Interviewer: The target is an (S)-ureidoglycine aminohydrolase cupin domain-containing protein.

Target sequence: MSALAGVAVPSARIARKSAPVRSRASRVVVRAATTTSAQGIVVVTDPSQEEIAKCKSWGTWGCEASKFPWTYGSAETCYLLAGEVTVTPDGGEPVSFKAGDIVTFPAGMSCTWDVKVAVKKHFNFH

Starting binder: DEAKRAALRLISKLIELAEGDDFEENARIALDRARIRRERLIRDFPGLKPLINAFISQFEWVLERLSEGEFFVGGVRSDFLAQLRNIREAIRRQ

Co-folded model of the target and the binder:
């Protein structure tokens, strides 16, 4: 399993021989941007190296610029090595992502993939 | 037309096979049958090339690793069947 907890900096080490108090606010990491669409597509921009390394153990798939329907029976996570893609859930709003992003698609979603620039990605199912 | 009917019969048979009891073995057989017919399907339905290739390439990778415990079998079965049904519907719309 991947690391499931967020990163936390210990702050409660105050004693009389005190280490300096370190607040979580002073150690706030500017996180990669994560967005979740109304239909549950999650896009992580600038993911961590640990997240990327996990994805790179998975198989790869790619295709030329094209447009095609796709249906997710289970959730899928992918990391784009190349490409620009817009995925539009049936009856939902379009979501765009590109090389460098990690994207998770929810189980049960039917959509249209619009590959604008040829794509290559690592992928796995949940 | 005849190409469409033959393709629909093929995909429906693959779905029935994959719905059977031994999913891992039956999915491998269904995928092999799809791969044998890949060039004919793409020739008859060129707009479906990315969908057909995606199905075959993704599940070749997945099924090879399924016995190694890397995937939840129920999720793989769900995706495999969902994609065959999606392909069947895409052919119907041609």
């Amino acid at each position: 399993m991947s690391a499931l907890a967020g990163v936390a900096v210990p702050s409660a080490r105050i004693a009389r021989k005190s280490a300096p108090v370190r607040s979580r606010a002073s150690r706030v990491v500017v996180r990669a941007a994560t967005t979740t669409s109304a239909q549950g597509i999650v896009v992580v921009t600038d993911p961590s190296q640990e997240e990327i390394a996990k994805c790179k153990s998975w198989g790869t798939w790619g295709c030329e610029a094209s447009k095609f329907p796709w249906t997710y029976g289970s959730a899928e996570t992918c990391y784009l090595l190349a490409g620009e893609v817009t995925v539009t859930p049936d009856g939902g709003e379009p979501v765009s992502f590109k090389a460098g992003d990690i994207v998770t698609f929810p189980a049960g979603m039917s959509c249209t993939w619009d590959v604008k620039v040829a794509v290559k990605k690592h992928f796995n199912f949940h | 037309d005849e190409a469409k009917r033959a393709a629909l019969r093929l995909i429906s048979k693959l779905i029935e096979l994959a719905e059977g009891d031994d999913f891992e073995e039956n999915a491998r057989i269904a995928l092999d049958r799809a791969r044998i017919r890949r060039e004919r399907l793409i020739r008859d339905f060129p707009g479906l090339k990315p969908l057909i290739n995606a199905f075959i390439s993704q599940f070749e990778w997945v099924l090879e690793r399924l016995s190694e415990g890397e995937f939840f079998v129920g999720g793989v079965r769900s995706d495999f069947l969902a994609q065959l049904r999606n392909i069947r519907e895409a052919i119907r719309r041609q």

Designer: Every binding outcome here, like every structure, comes from prediction rather than measurement.

Interviewer: The first step is Pro50Asn with Ala54Leu. Binder Pro50 rests on target Ser66 and Phe68, and Ala54 on target Trp61 and Trp70. Does the variant show enhanced affinity?

Designer: No, predicted affinity is diminished. Asn50 hydrogen-bonds to target Ser66 and Leu54 adds target Phe68, so the contacts don't explain the loss. The starting binder remains the parent sequence.

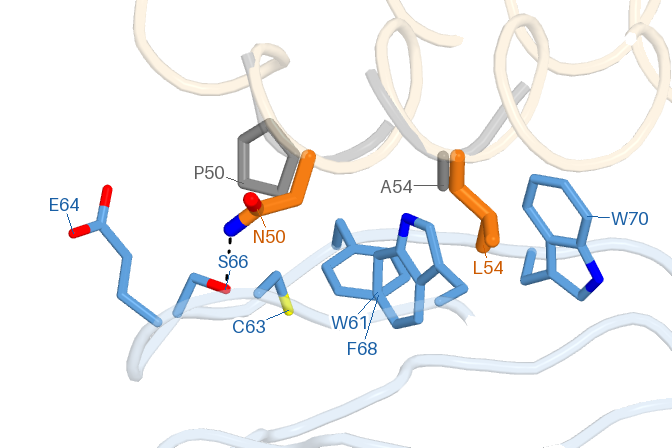
Pro50Asn and Ala54Leu, with old side chains gray, new ones orange, and target residues including Trp61, Ser66, Phe68 and Trp70 blue. These views use one predicted model apiece and draw its polar contacts as dashes; the text goes by what most predictions agree on, which may be fewer bonds.

Interviewer: Binder Ser57 hydrogen-bonds to target Trp61, the binder's own Trp61 touches target Trp58, Gly59 and Phe123, and Asp79 hydrogen-bonds to target Gly73 and Ser74. How's binding affected by Ser57Leu, Trp61Tyr and Asp79Ile?

Designer: Very negatively, in the prediction. No reliable pose emerges, though removing two hydrogen-bonding side chains may contribute.

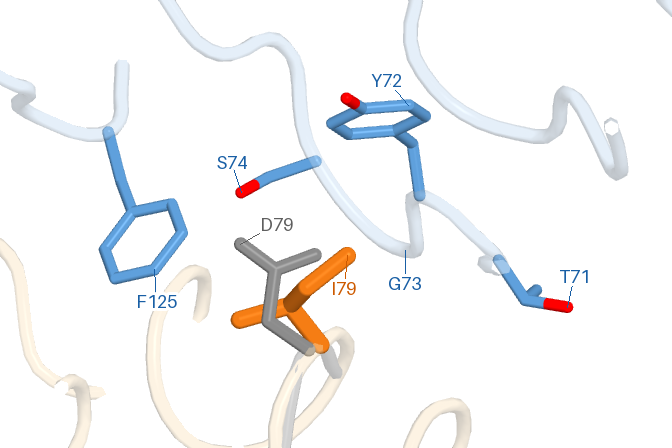
Asp79Ile, laid onto the parent pose, near target Gly73, Ser74 and Phe125.

Interviewer: Binder Gln58 lies against target Trp61, Trp70 and Phe123, while Gly75 grazes target Ser74. Evaluate the effect of Gln58Lys with Gly75Leu.

Designer: Predicted affinity increases greatly, and both edits enter the parent sequence. Lys58 lies among aromatic rings and forms a salt bridge with target Glu76. Leu75 covers target Ser74, Phe125 and His126, and its backbone hydrogen-bonds to that serine. The charge pair, the added packing or both could be responsible.

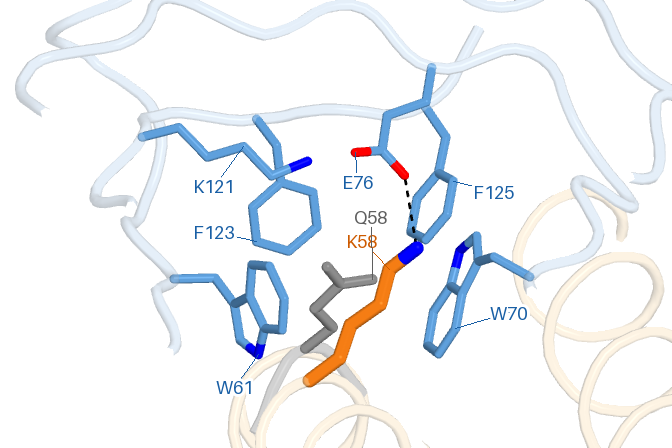
Gln58Lys among target Trp70, Glu76, Phe123 and Phe125.

Interviewer: Binder Leu51 sits on target Pro69 and Trp70, and Lys58 has that salt bridge. Do Leu51His and Lys58Val strengthen the binder's hold?

Designer: No, modelled binding gets much weaker. His51 keeps both neighbors, but Val58 no longer reaches target Glu76, Phe123 or Phe125. A short, uncharged side chain probably serves this site poorly.

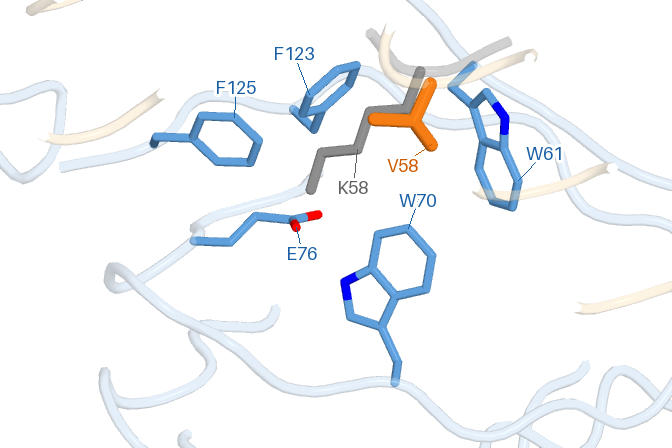
Lys58Val near target Trp61, Trp70 and Glu76.

Interviewer: Binder Phe55 only brushes target Trp70, while Leu75 spans target Ser74, Phe125 and His126. In what direction, if any, would Phe55Trp and Leu75Ile move binding?

Designer: Steeply downward, by prediction. Trp55 still makes little contact, and Ile75 retains only target Phe125. Branching closer to the backbone may spoil the fit, although the bulkier Trp55 could also disturb the binder.

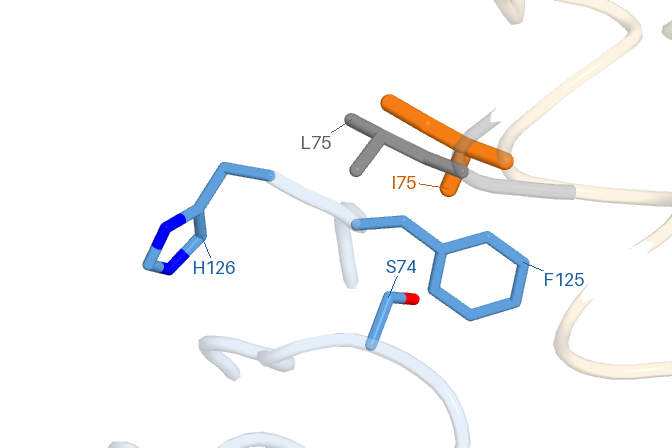
Leu75Ile beside target Ser74, Phe125 and His126.

Interviewer: Binder Ala54 nestles against target Trp61, Phe68 and Trp70, and Gln83 hydrogen-bonds to the backbone of target Thr71. Assume Ala54Asp and Gln83Ser are introduced. Is binding predicted to drop?

Designer: Yes, it's predicted to drop sharply, with no dependable pose. Burying a carboxylate among aromatic rings is probably costly, and serine may be too short to replace glutamine's bond.

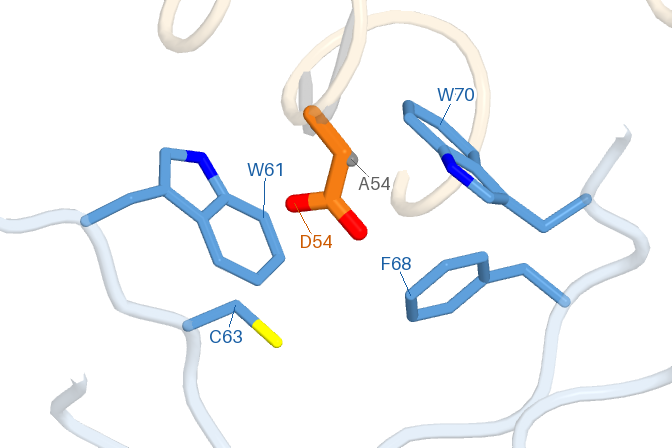
Ala54Asp, laid onto the parent pose, among target Trp61, Phe68 and Trp70.

Interviewer: Binder Val76 touches target Phe125, and Asn86 hydrogen-bonds to the backbone of target Pro69. Does the Val76Ile, Asn86Asp variant show enhanced affinity over the parent sequence?

Designer: No, computed affinity is greatly diminished. Ile76 keeps its contact, while Asp86 bonds to target Thr71 instead. Aspartate cannot donate a hydrogen bond to a carbonyl, but its charge or the extra bulk at binder position 76 may matter more.

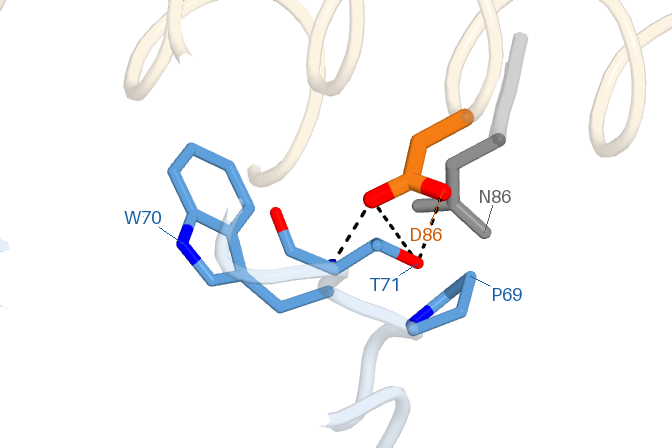
Asn86Asp beside target Pro69, Trp70 and Thr71.

Interviewer: Binder Leu51 contacts target Pro69 and Trp70, Ser57 bonds to target Trp61, and Lys58 pairs with target Glu76. How's binding affected by Leu51Glu, Ser57Met and Lys58Tyr?

Designer: Negatively, by a wide predicted margin. Glu51 loses target Trp70, Met57 trades its hydrogen bond for contact with target Cys63, and Tyr58 replaces the salt bridge with a hydrogen bond. Any of these could contribute.

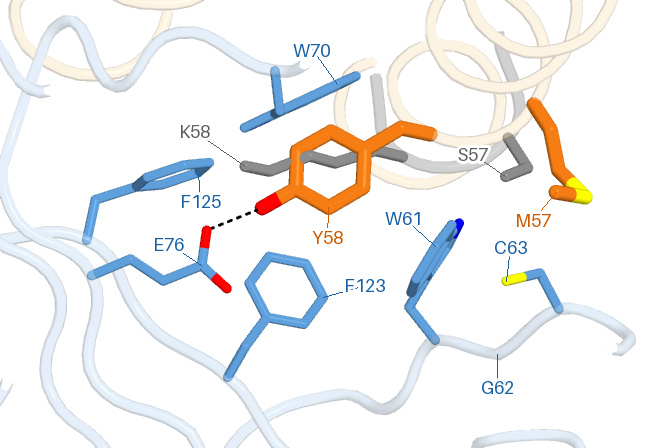
Lys58Tyr and Ser57Met near target Trp61, Cys63, Trp70 and Glu76.

Interviewer: Binder Leu51 leans on target Trp70, which binder Phe55 scarcely reaches. Evaluate Leu51Glu with Phe55Trp.

Designer: Expected affinity decreases greatly. Glu51 again loses that ring, and Trp55 adds no contact. Glutamate probably suits this nonpolar surface poorly, but neither edit is tested alone.

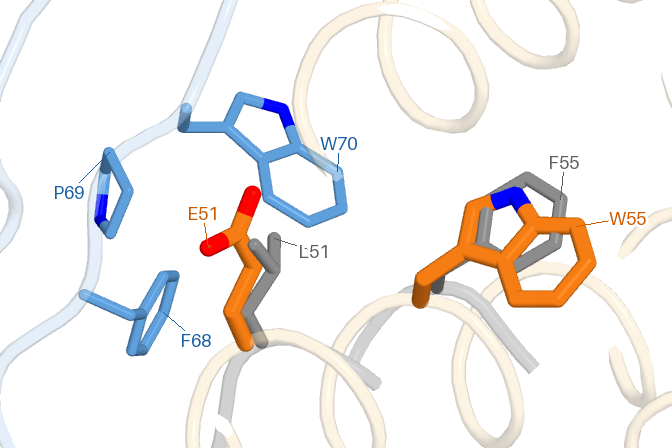
Leu51Glu and Phe55Trp near target Phe68, Pro69 and Trp70.

Interviewer: Binder Asp79 bonds to the backbone of target Gly73 and Ser74, close to the like charge of target Glu76. Does Asp79Trp, with Leu51Ile over target Pro69 and Trp70, strengthen the hold?

Designer: No, predicted binding gets far weaker. Ile51 keeps both partners. Trp79 meets target Tyr72, Gly73 and Phe125 but gives up the hydrogen bonds, and binder Leu75 loses target His126. The large ring may crowd this loop.

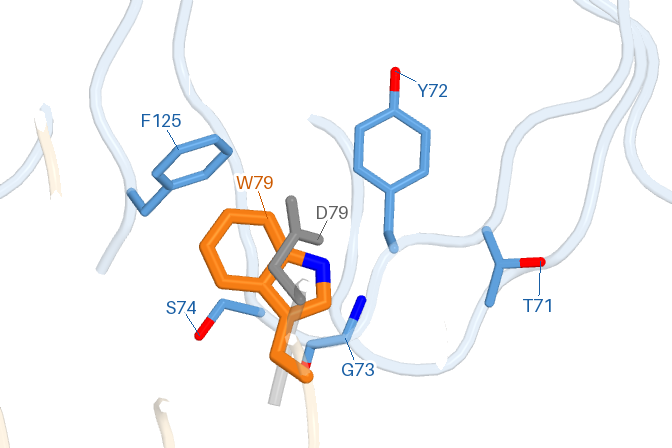
Asp79Trp near target Tyr72, Gly73, Ser74 and Phe125.

Interviewer: Binder Ala54 faces three target rings, and Asp79 holds the target loop. Which way, if any, would Ala54Gln and Asp79Leu move binding?

Designer: Far downward in the prediction, with no trustworthy pose. Glutamine may be too large and polar for alanine's place, and leucine's side chain cannot hydrogen-bond.

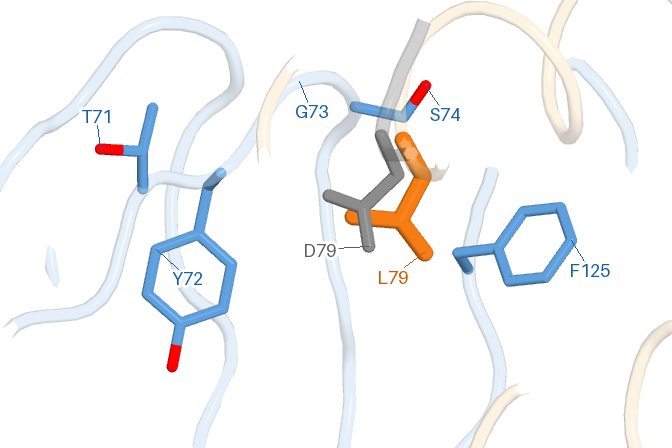
Asp79Leu near target Gly73, Ser74 and Phe125.

Interviewer: Assume Leu51Met and Asp79Asn, where leucine touches target Pro69 and Trp70 and aspartate bonds to the loop. Is binding predicted to drop?

Designer: No, it's predicted to stay about level, and the parent sequence stands. Asn79 keeps the backbone bonds without the negative charge, while Met51 loses target Trp70. Gains and losses may cancel.

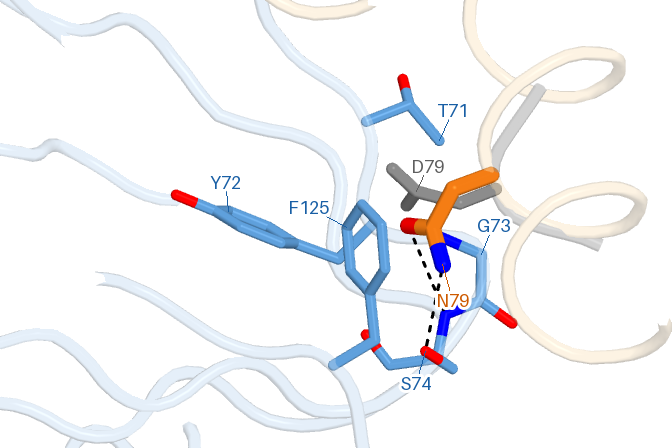
Asp79Asn beside target Gly73, Ser74 and Phe125.

Interviewer: Starting from those same leucine and aspartate contacts, does Leu51Ile with Asp79Gln show enhanced affinity?

Designer: No, modelled affinity is much diminished. Gln79 bonds to the backbone of target Thr71, Gly73 and Ser74, while Ile51 loses target Trp70. Hydrogen bonds alone seem insufficient; glutamine's length or isoleucine's shape could be the cost.

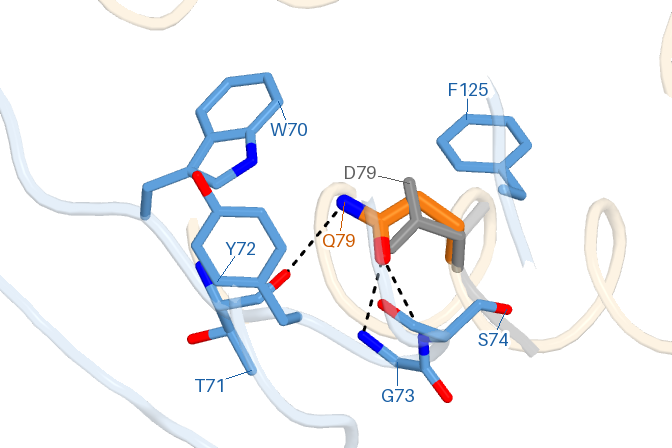
Asp79Gln near target Thr71, Gly73 and Ser74.

Interviewer: Binder Ser78 touches target Gly73, Asp79 bonds to the same loop, and Glu89 has no steady partner. How's binding affected by Ser78Ala, Asp79Ser and Glu89Arg?

Designer: Positively, the prediction says, and all three join the parent sequence. Ala78 keeps its contact, Ser79 hydrogen-bonds to target Ser74, and Arg89 skims target Thr71. Relieving repulsion with target Glu76 may help, as may alanine's preference for helices.

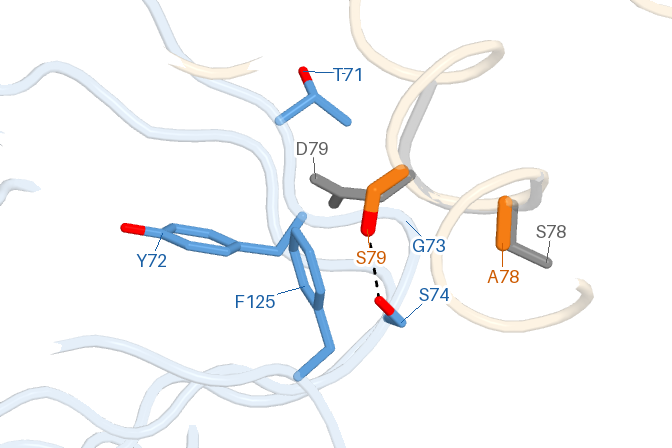
Asp79Ser and Ser78Ala beside target Gly73, Ser74 and Phe125.

Interviewer: Binder Phe59 has no consistent target contact, and Phe71 rests on target Phe125. Evaluate Phe59Gln with Phe71Leu.

Designer: There's no discernible effect on predicted affinity, so neither is kept. Gln59 also lacks a steady partner, and Leu71 still meets target Phe125, suggesting that contact needn't be aromatic.

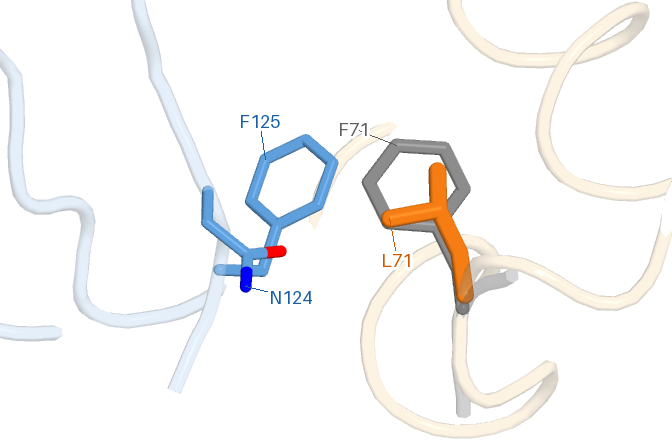
Phe71Leu near target Asn124 and Phe125.

Interviewer: Binder Leu75 and Ser79 both engage target Ser74 and Phe125, and Gln83 contacts target Trp70 and Thr71. Do Leu75Ser, Ser79Asn and Gln83Phe strengthen the hold?

Designer: No, computed binding gets much weaker, and the pose shifts. Ser75 hardly reaches the target, Asn79 moves to target Trp70 and Thr71, and Phe83 to target Phe68. Since Asn79 appears tolerable in an earlier step, losing leucine's packing or glutamine's hydrogen bond seems the likelier cause.

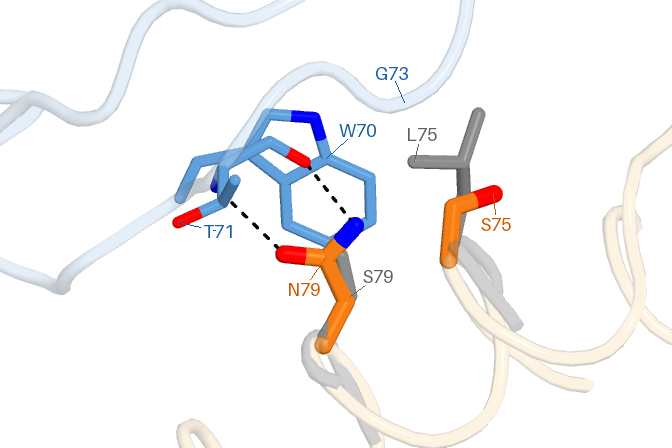
Ser79Asn and Leu75Ser, with the old binder laid onto the new pose, near target Trp70, Thr71 and Gly73.

Interviewer: Binder Trp61 lies on target Gly59 and Phe123, and Asn86 bonds to the backbone of target Pro69. In what direction, if any, would Trp61Ala and Asn86Thr move binding?

Designer: Upward, by prediction, and both are kept. Ala61 just brushes target Thr60, but binder Arg65 now touches target Gly59 and hydrogen-bonds to the backbone of target Phe123. Thr86 rests on target Pro69 and bonds to target Thr71. Removing the ring may make room for the arginine, though either edit could supply the gain.

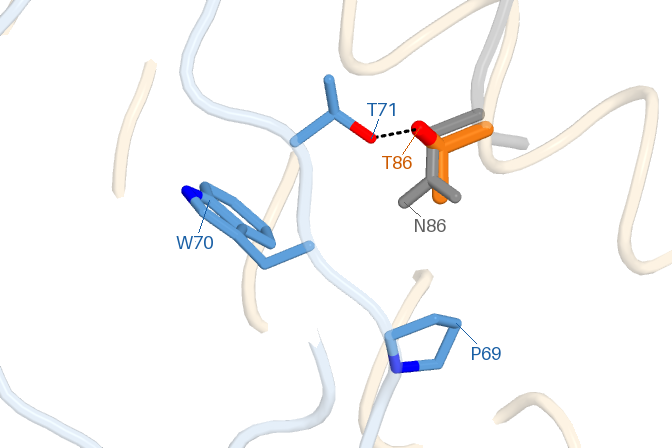
Asn86Thr beside target Pro69, Trp70 and Thr71.

Interviewer: Which design comes out best overall?

Designer: The one carrying Gln58Lys, Trp61Ala, Gly75Leu, Ser78Ala, Asp79Ser, Asn86Thr and Glu89Arg. It is predicted to bind far better than the start, with a confidently modelled interface.

Final binder: DEAKRAALRLISKLIELAEGDDFEENARIALDRARIRRERLIRDFPGLKPLINAFISKFEAVLERLSEGEFFVGLVRASFLAQLRTIRRAIRRQ

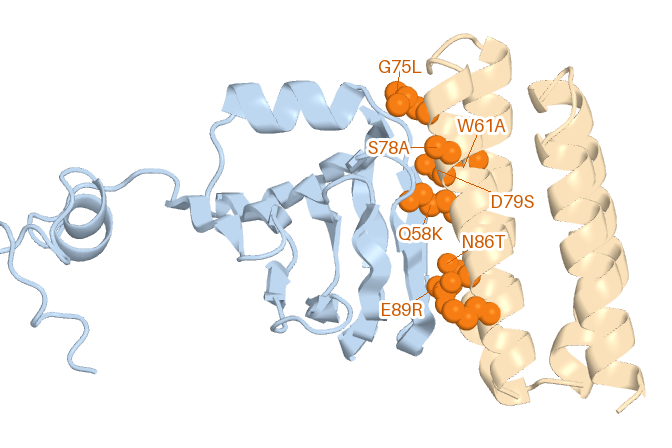
The whole final complex, target pale blue and binder pale orange, with side chains that differ from the start as orange spheres.

Interviewer: What does this target want from a binder?

Designer: The predictions favor two helices covering its aromatic strands, though grouped edits make each preference an inference. On one helix, they favor nonpolar Leu51 and small Ala54 against target Trp70, Ser57 bonding to target Trp61, and a long, positive Lys58 reaching target Glu76. Binder Val62 and Arg65 engage target Phe123, with a small residue at binder position 61.

On the other helix, they favor Leu75 against target Phe125 and His126, a small polar residue at 79 for target Ser74, and Gln83 and Thr86 hydrogen-bonding to target Thr71.

They disfavor variants with acidic residues at binder positions 51, 54 or 86, larger residues at 54, long or hydrophobic ones at 79, or the loss of Lys58 or Leu75.